Interface mutations in a nanobody designed against an Actinomycetes PadR-family DNA-binding transcriptional regulator

Target sequence, possibly a single domain of the regulator: MDTPLREPTYLILTALAAEPLHGYGIIGEVSALSDGRVALRPGTLYGALDRLVDAGLVEVDREEVVDGRLRRYYRLSPSGDATLAAETERMRRNVEAATARLRRRAAARTGAHLAGGLA

Starting nanobody sequence: EVQLVESGGGLVKPGGSLRLSCAASGFTFSDYIMAWFRQAPGKEREFVSAIMSKTWTYYADSVKGRFTISRDNAKNSLYLQMNSLRAEDTAVYYCARFKDDGVYQRDDDAYYWGQGTLVTVSS

The predicted pose of the binder on its target:
Amino acid sequence: MDTPLREPTYLILTALAAEPLHGYGIIGEVSALSDGRVALRPGTLYGALDRLVDAGLVEVDREEVVDGRLRRYYRLSPSGDATLAAETERMRRNVEAATARLRRRAAARTGAHLAGGLA
Amino acid sequence: EVQLVESGGGLVKPGGSLRLSCAASGFTFSDYIMAWFRQAPGKEREFVSAIMSKTWTYYADSVKGRFTISRDNAKNSLYLQMNSLRAEDTAVYYCARFKDDGVYQRDDDAYYWGQGTLVTVSS
């Protein structure tokens, strides 16, 4: 259970954190959340949903049939919510660590220019 | 081109079982909702069951608990396990490709039809 989530899976969970969604809704939200970088095909989405339901992170919420159109809504389970929160915190710490190091590198380049000037 | 070929129909006694198969080709099978419809003599075609995935299946009330839809995406195959068959299940059964839930398609319900396989439930 400590394997990091792949980005598409993370985005699926993030999409479901707002509200239960059907497949078209999830694809749309994942695209919106990623500025179009992650464009899930239906087969990929439903394969991921099957695995997430098997893992207990996502649940079927309800289904509707309107004018012959079949809509099945999925929702984040309590375990899914906890998993998303934990992964989000891990990513936040990684961002903080990288940011700190990038700032030091920028400062070192500025310091190197100043030191070179003393020579 | 999209092709759907059904098989597995036949004659069976009431209470018996049959398993229908549909071999699909000409499209990315895993991306599409697949369905079974049926048409009894003198009646309009009616919806039986649909599947996108293990967690996305749907059944007409008349077949719930007796029929099980499944698919094998590696084999491009759709299945219908029919148990506890009744005389009213007698029909030609059609495999159909439904419009995809994830991408806007033009309007309509099922897009392509197979030729059908006859199921006769009789003493």
């Amino acid at each position: 259970m400590d394997t990091p989530l792949r980005e598409p899976t993370y985005l699926i969970l993030t999409a479901l954190a707002a509200e239960p969604l059907h497949g078209y809704g999830i694809i749309g939200e994942v695209s919106a959340l990623s500025d179009g970088r992650v464009a899930l095909r239906p087969g990929t989405l439903y394969g991921a949903l099957d695995r997430l339901v098997d893992a207990g992170l996502v649940e079927v919420d309800r289904e509707e049939v309107v004018d012959g159109r079949l809509r099945r809504y999925y929702r984040l389970s309590p375990s899914g919510d906890a998993t998303l929160a934990a992964e989000t915190e891990r990513m936040r710490r990684n961002v903080e660590a990288a940011t700190a190091r990038l700032r030091r590198r920028a400062a070192a380049r500025t310091g190197a220019h100043l030191a070179g000037g003393l020579a | 081109e999209v092709q759907l070929v059904e098989s597995g129909g036949g004659l069976v006694k009431p209470g018996g079982s049959l398993r229908l198969s549909c071999a699909a080709s000409g499209f990315t099978f895993s991306d599409y909702i697949m369905a079974w419809f049926r048409q009894a003599p003198g009646k309009e075609r009616e919806f039986v069951s649909a599947i996108m995935s293990k967690t996305w299946t749907y059944y007409a009330d008349s077949v719930k608990g007796r029929f099980t839809i499944s698919r094998d995406n590696a084999k491009n195959s759709l299945y219908l396990q029919m148990n506890s068959l009744r005389a009213e299940d007698t029909a030609v059964y059609y495999c159909a490709r439904f419009k995809d839930d994830g991408v806007y398609q033009r309007d309509d319900d099922a897009y392509y039809w197979g030729q059908g396989t006859l199921v006769t439930v009789s003493s």

The site spans the target's helical residues Gly23, Tyr24, Pro42, Gly43, Tyr46, Asp50, Val53 and Asp54, loop residues His22 and Arg41, and a strand-loop-strand segment from Val60 to Tyr74. The starting binder engages it through Asp31 in CDR1 and Met52 through Tyr58 in CDR2. Numbering is sequential along each chain and follows no antibody scheme.

All structures and binding effects here are computed, not measured. Each variant is built on and compared with the best design so far, called the reference.

1. S53G removes the side chain of binder Ser53, which lies against target Tyr46 and hydrogen-bonds to Asp50. The mutation is predicted to weaken binding greatly. No reliable complex is obtained, but the lost hydroxyl and the added flexibility of glycine are plausible causes.

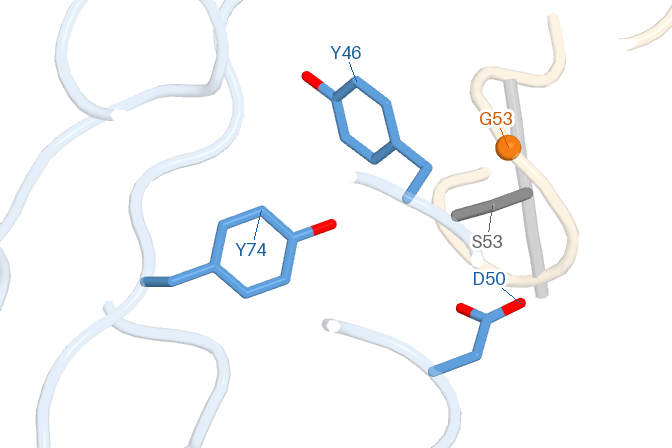
S53G is shown with target Tyr46, Asp50 and Tyr74, with the old side chain gray, the new residue orange and the target blue. Each close-up shows one of several predicted models, with close polar atoms joined by dashes; some don't hold up in repeat predictions, and the text doesn't count them.

2. D31G/F98L alters binder Asp31, which forms a salt bridge with target Arg41 and a hydrogen bond to the Gly43 backbone, and CDR3 Phe98, which has no stable target contact. The variant is far inferior by the score, and its placement is uncertain. Losing the carboxylate may matter, as may altered packing within the nanobody.

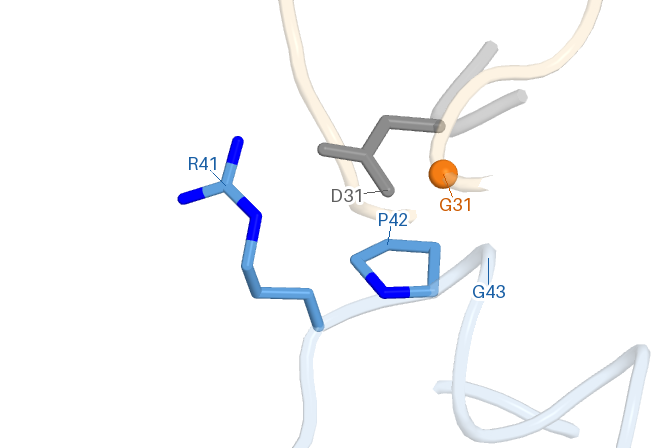
D31G is shown with target Arg41, Pro42 and Gly43.

3. T55S/V103I changes binder Thr55, which hydrogen-bonds to target Asp50, Arg72 and Tyr74 and contacts Val53, and CDR3 Val103, which grazes target Tyr24. The pair is computed to be highly unfavorable and yields no dependable binding geometry. Serine retains the hydroxyl, so the missing methyl group could matter for packing, although neither mutation is isolated here.

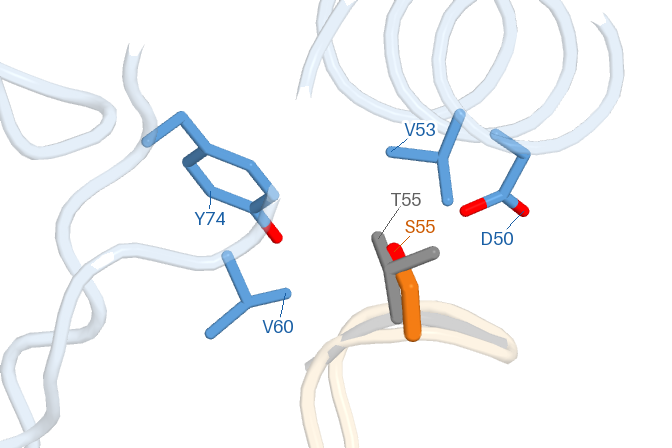
T55S appears beside target Asp50, Val53, Val60 and Tyr74.

4. S53I/K99E replaces binder Ser53, the partner of target Tyr46 and Asp50, and reverses the charge of CDR3 Lys99, which makes no persistent contact. Predicted binding weakens sharply, and the binder cannot be placed with confidence. Isoleucine cannot reproduce the serine hydrogen bond and may crowd the site, but the charge reversal could also contribute.

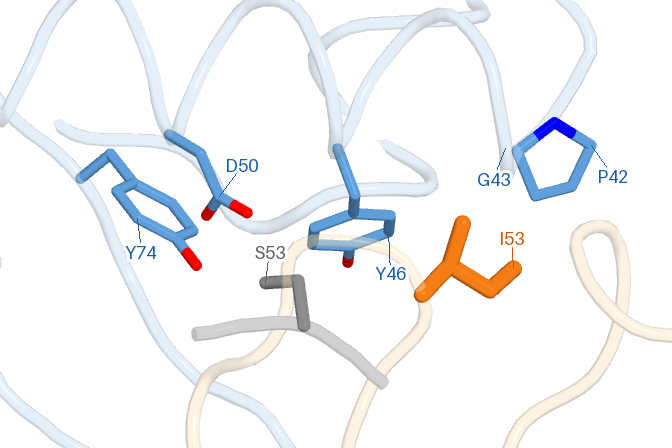
S53I is drawn with target residues including Tyr46, Asp50 and Tyr74.

5. M52F puts an aromatic ring in place of binder Met52, which rests on target Pro42 and Tyr46. By the score, the variant is far inferior. Its contacts cannot be assigned reliably, but this surface may accommodate flexible methionine more readily than a rigid ring.

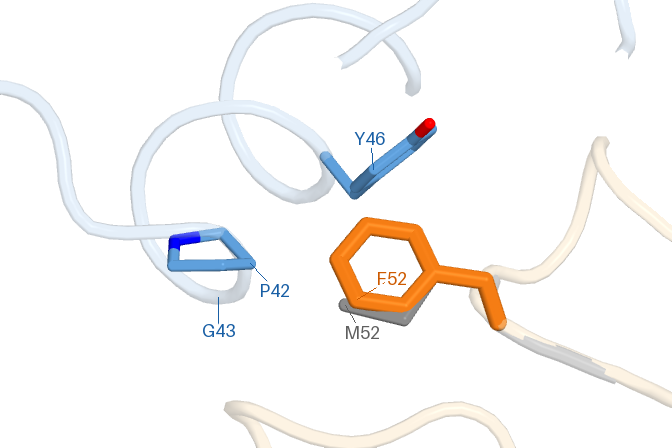
M52F is shown with target Pro42, Gly43 and Tyr46.

6. W56F/Q105L changes binder Trp56, which contacts target Tyr46, Leu70 and Arg72, and CDR3 Gln105, which has no consistent partner. The variant is predicted to strengthen binding and becomes the reference. Phe56 keeps the same neighbors, while Leu105 forms a main-chain hydrogen bond with target Gly68. Binder Asp31 and Asp101 also gain packing against target Pro42 and Tyr24, respectively. The smaller ring appears sufficient and CDR3 may sit better, but the credit cannot be divided.

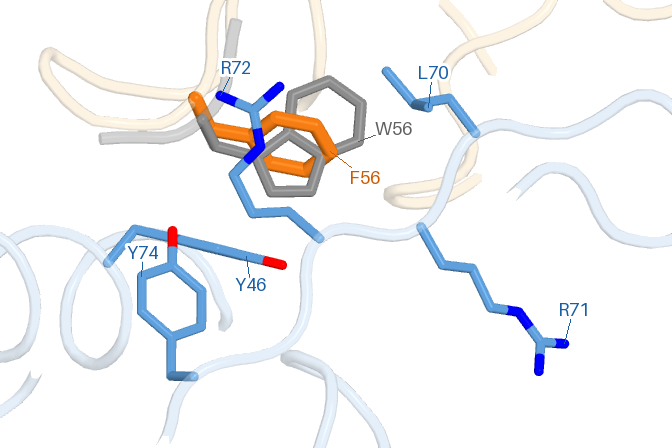
W56F appears with target residues including Tyr46, Leu70 and Arg72.

7. K54S/V103I alters binder Lys54, which forms a salt bridge with target Asp54 and a backbone hydrogen bond to Asp50, and binder Val103, now in light contact with target Arg69 and Leu70. The combination is computed to be strongly unfavorable. No trustworthy complex emerges; loss of the charge pair is one possible cause.

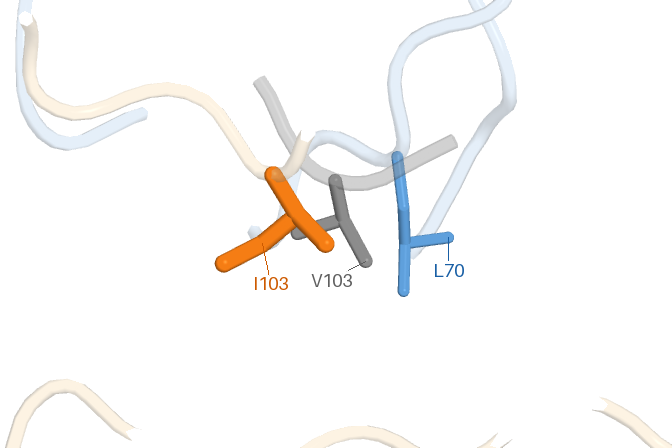
V103I is shown beside target Leu70.

8. V103I alone enlarges the binder valine that brushes target Arg69 and Leu70. This variant is superior by the score and is carried forward. Ile103 packs against target Gly23, Tyr24, Pro42 and Tyr46, which probably outweighs the loss of the bond between binder Leu105 and target Gly68. The result implicates K54S in variant 7 and, less directly because the background differs, T55S in variant 3.

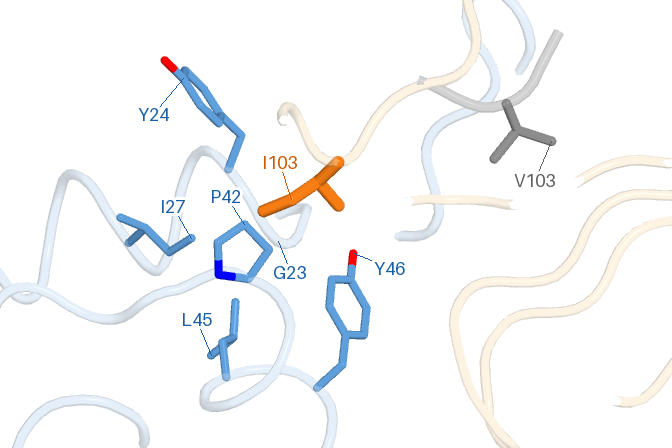
V103I is drawn with target residues including Gly23, Tyr24, Pro42 and Tyr46.

9. D31N neutralizes binder Asp31, which pairs with target Arg41 and hydrogen-bonds to the Gly43 backbone. The mutation is predicted to weaken binding substantially. Asn31 keeps the hydrogen bond but loses both the salt bridge and the packing with Arg41. Because the two side chains are similar in size, the negative charge is probably what matters.

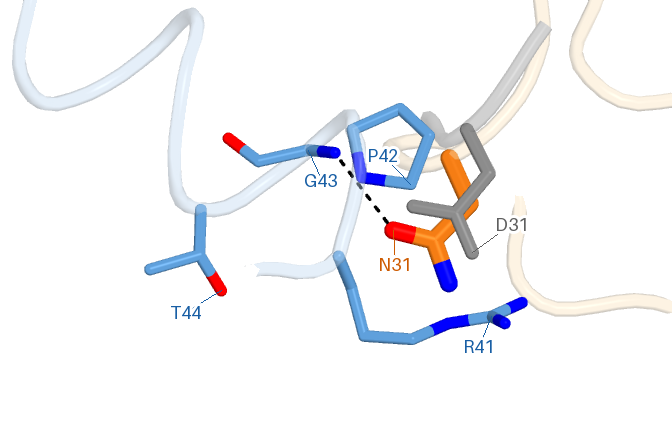
D31N is shown with target Arg41, Pro42, Gly43 and Thr44.

10. I103V/L105I shortens binder Ile103, which contacts target Gly23, Tyr24, Pro42 and Tyr46, and replaces binder Leu105, which touches target Leu70. The variant is far inferior by the score. Val103 and Ile105 make main-chain hydrogen bonds with target Leu70 and Gly68, respectively, but the binder shifts and its Ser53 leaves target Tyr46. The new bonds apparently do not offset the lost packing.

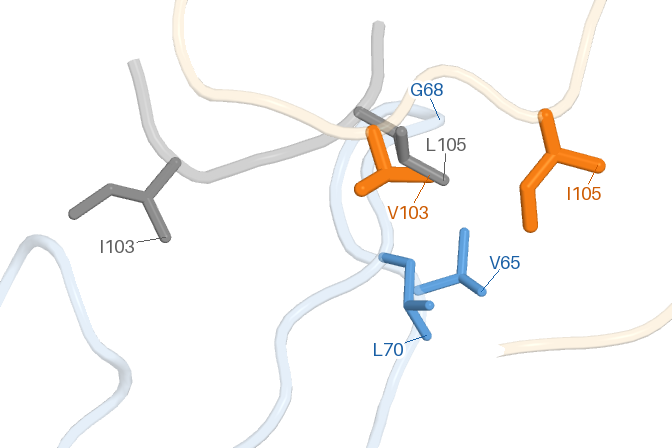
I103V/L105I appears with target Val65, Gly68 and Leu70.

11. M52I introduces a branched side chain at binder Met52, which lies on target Pro42 and Tyr46. The change is computed to be very unfavorable and leaves the binding mode unresolved. Together with M52F, it suggests that hydrophobicity is insufficient here without methionine's reach and flexibility.

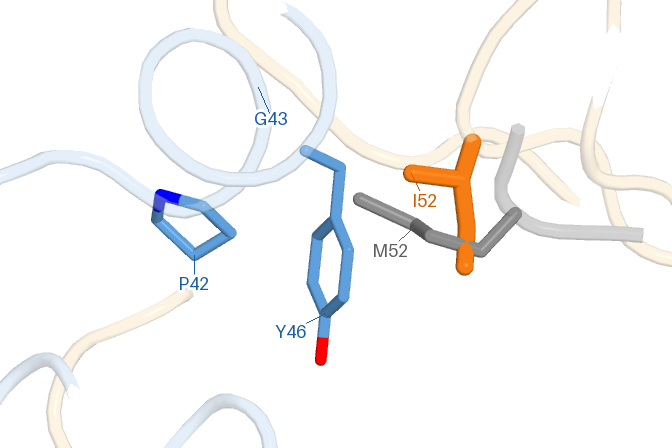
M52I is shown with target Pro42, Gly43 and Tyr46.

12. Y58V/L105D changes binder Tyr58 and Leu105, both in contact with target Leu70. The pair is predicted to weaken binding. Val58 still reaches Leu70, whereas Asp105 has no lasting contact. A carboxylate probably suits this nonpolar neighbor poorly, though removal of the tyrosine ring may also carry a cost.

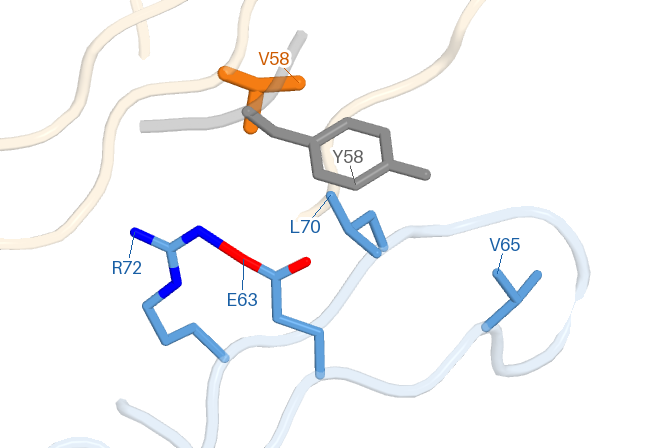
Y58V is drawn with target Glu63, Val65, Leu70 and Arg72.

13. S53H places an imidazole at binder Ser53, which contacts target Tyr46 and hydrogen-bonds to Asp50. By the score, the result is greatly inferior. His53 touches Asp50 without bonding to it, and the binder moves. The backbones of binder Lys54 and Thr55 lose their bonds to Asp50, and Thr55 leaves target Val53. With the glycine and isoleucine variants, this suggests a need for a small hydrogen-bond donor.

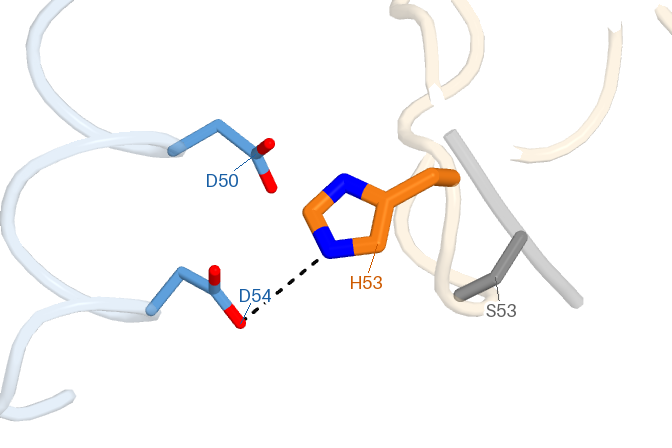
S53H appears beside target Asp50 and Asp54.

14. K54P/L105H replaces binder Lys54, which engages target Asp50 through its backbone and Asp54 through its charge, and binder Leu105, which rests on target Leu70. A large weakening of binding is predicted, with no well-defined complex. Proline lacks both the backbone NH and the positive charge, a likely liability, although the histidine's effect is not separated.

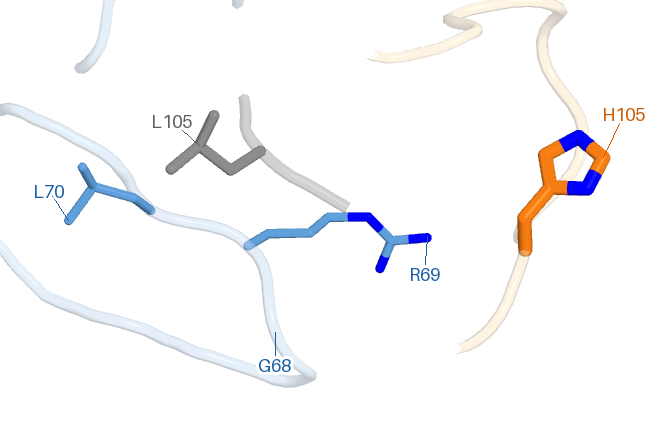
L105H is shown with target Gly68, Arg69 and Leu70.

15. T57W/G102T alters binder Thr57, whose backbone hydrogen-bonds to target Arg72, and CDR3 Gly102, which has no regular contact. The variant is computed to be highly favorable and becomes the reference. Trp57 keeps the backbone bond, while Thr102 contacts target Arg69 and hydrogen-bonds to and packs against Arg71. Binder Leu105 regains its bond with target Gly68, and binder Arg106 bonds to the target Asp67 backbone, although binder Thr55 loses its packing on target Asp50. The gains suggest a better-anchored CDR3, but neither mutation is tested alone.

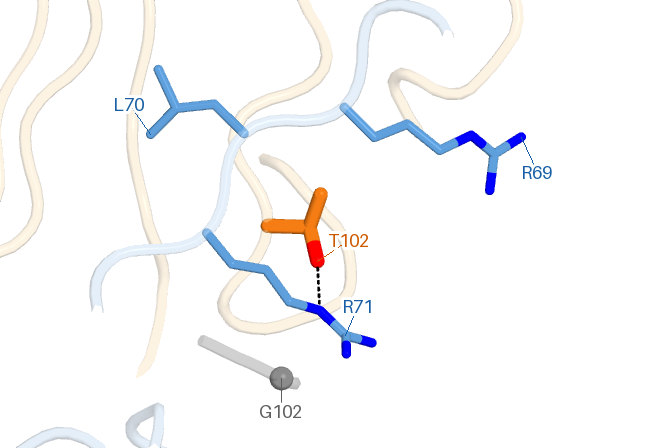
G102T is drawn with target Arg69, Leu70 and Arg71.

The best design overall is variant 15, which carries W56F/T57W/G102T/V103I/Q105L and is far superior to the start by the score, with a confidently predicted interface.

Final sequence: EVQLVESGGGLVKPGGSLRLSCAASGFTFSDYIMAWFRQAPGKEREFVSAIMSKTFWYYADSVKGRFTISRDNAKNSLYLQMNSLRAEDTAVYYCARFKDDTIYLRDDDAYYWGQGTLVTVSS

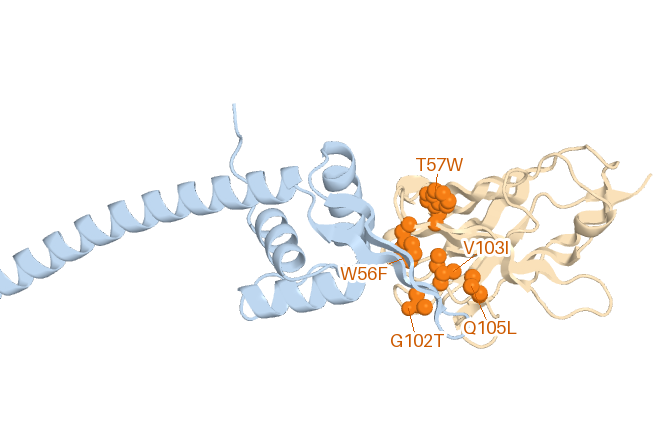
The final complex shows the target in pale blue, the binder in pale orange and the side chains that differ from the start as orange spheres.

The predictions favor a binder that preserves the CDR1 and CDR2 core. This means an acidic residue at binder position 31 for target Arg41, flexible methionine at 52 for target Pro42 and Tyr46, and a small hydroxyl side chain at 53 for target Asp50. Paired mutations also support lysine at 54 opposite target Asp54 and threonine at 55 beside target Asp50, Val53 and Tyr74. Phenylalanine suffices at binder position 56, position 57 accepts tryptophan while bonding through its backbone, and Tyr58 covers target Glu63 and Leu70.

In CDR3, the predictions favor threonine at 102, isoleucine at 103 and leucine at 105 along target Asp67 to Arg71, though only isoleucine is tested singly. Its role depends on context: in the final complex Ile103 packs and pairs backbones with target Leu70, while binder Asp101 engages target His22, Gly23 and Tyr24. Binder Arg106 and Asp109 add salt bridges to target Asp67 and Arg69, respectively. The predictions argue against neutralizing binder position 31, placing a ring or branch at 52, and deleting or enlarging the side chain at 53. With less certainty, they also disfavor removing the charge at 54 or introducing an acidic residue at 105.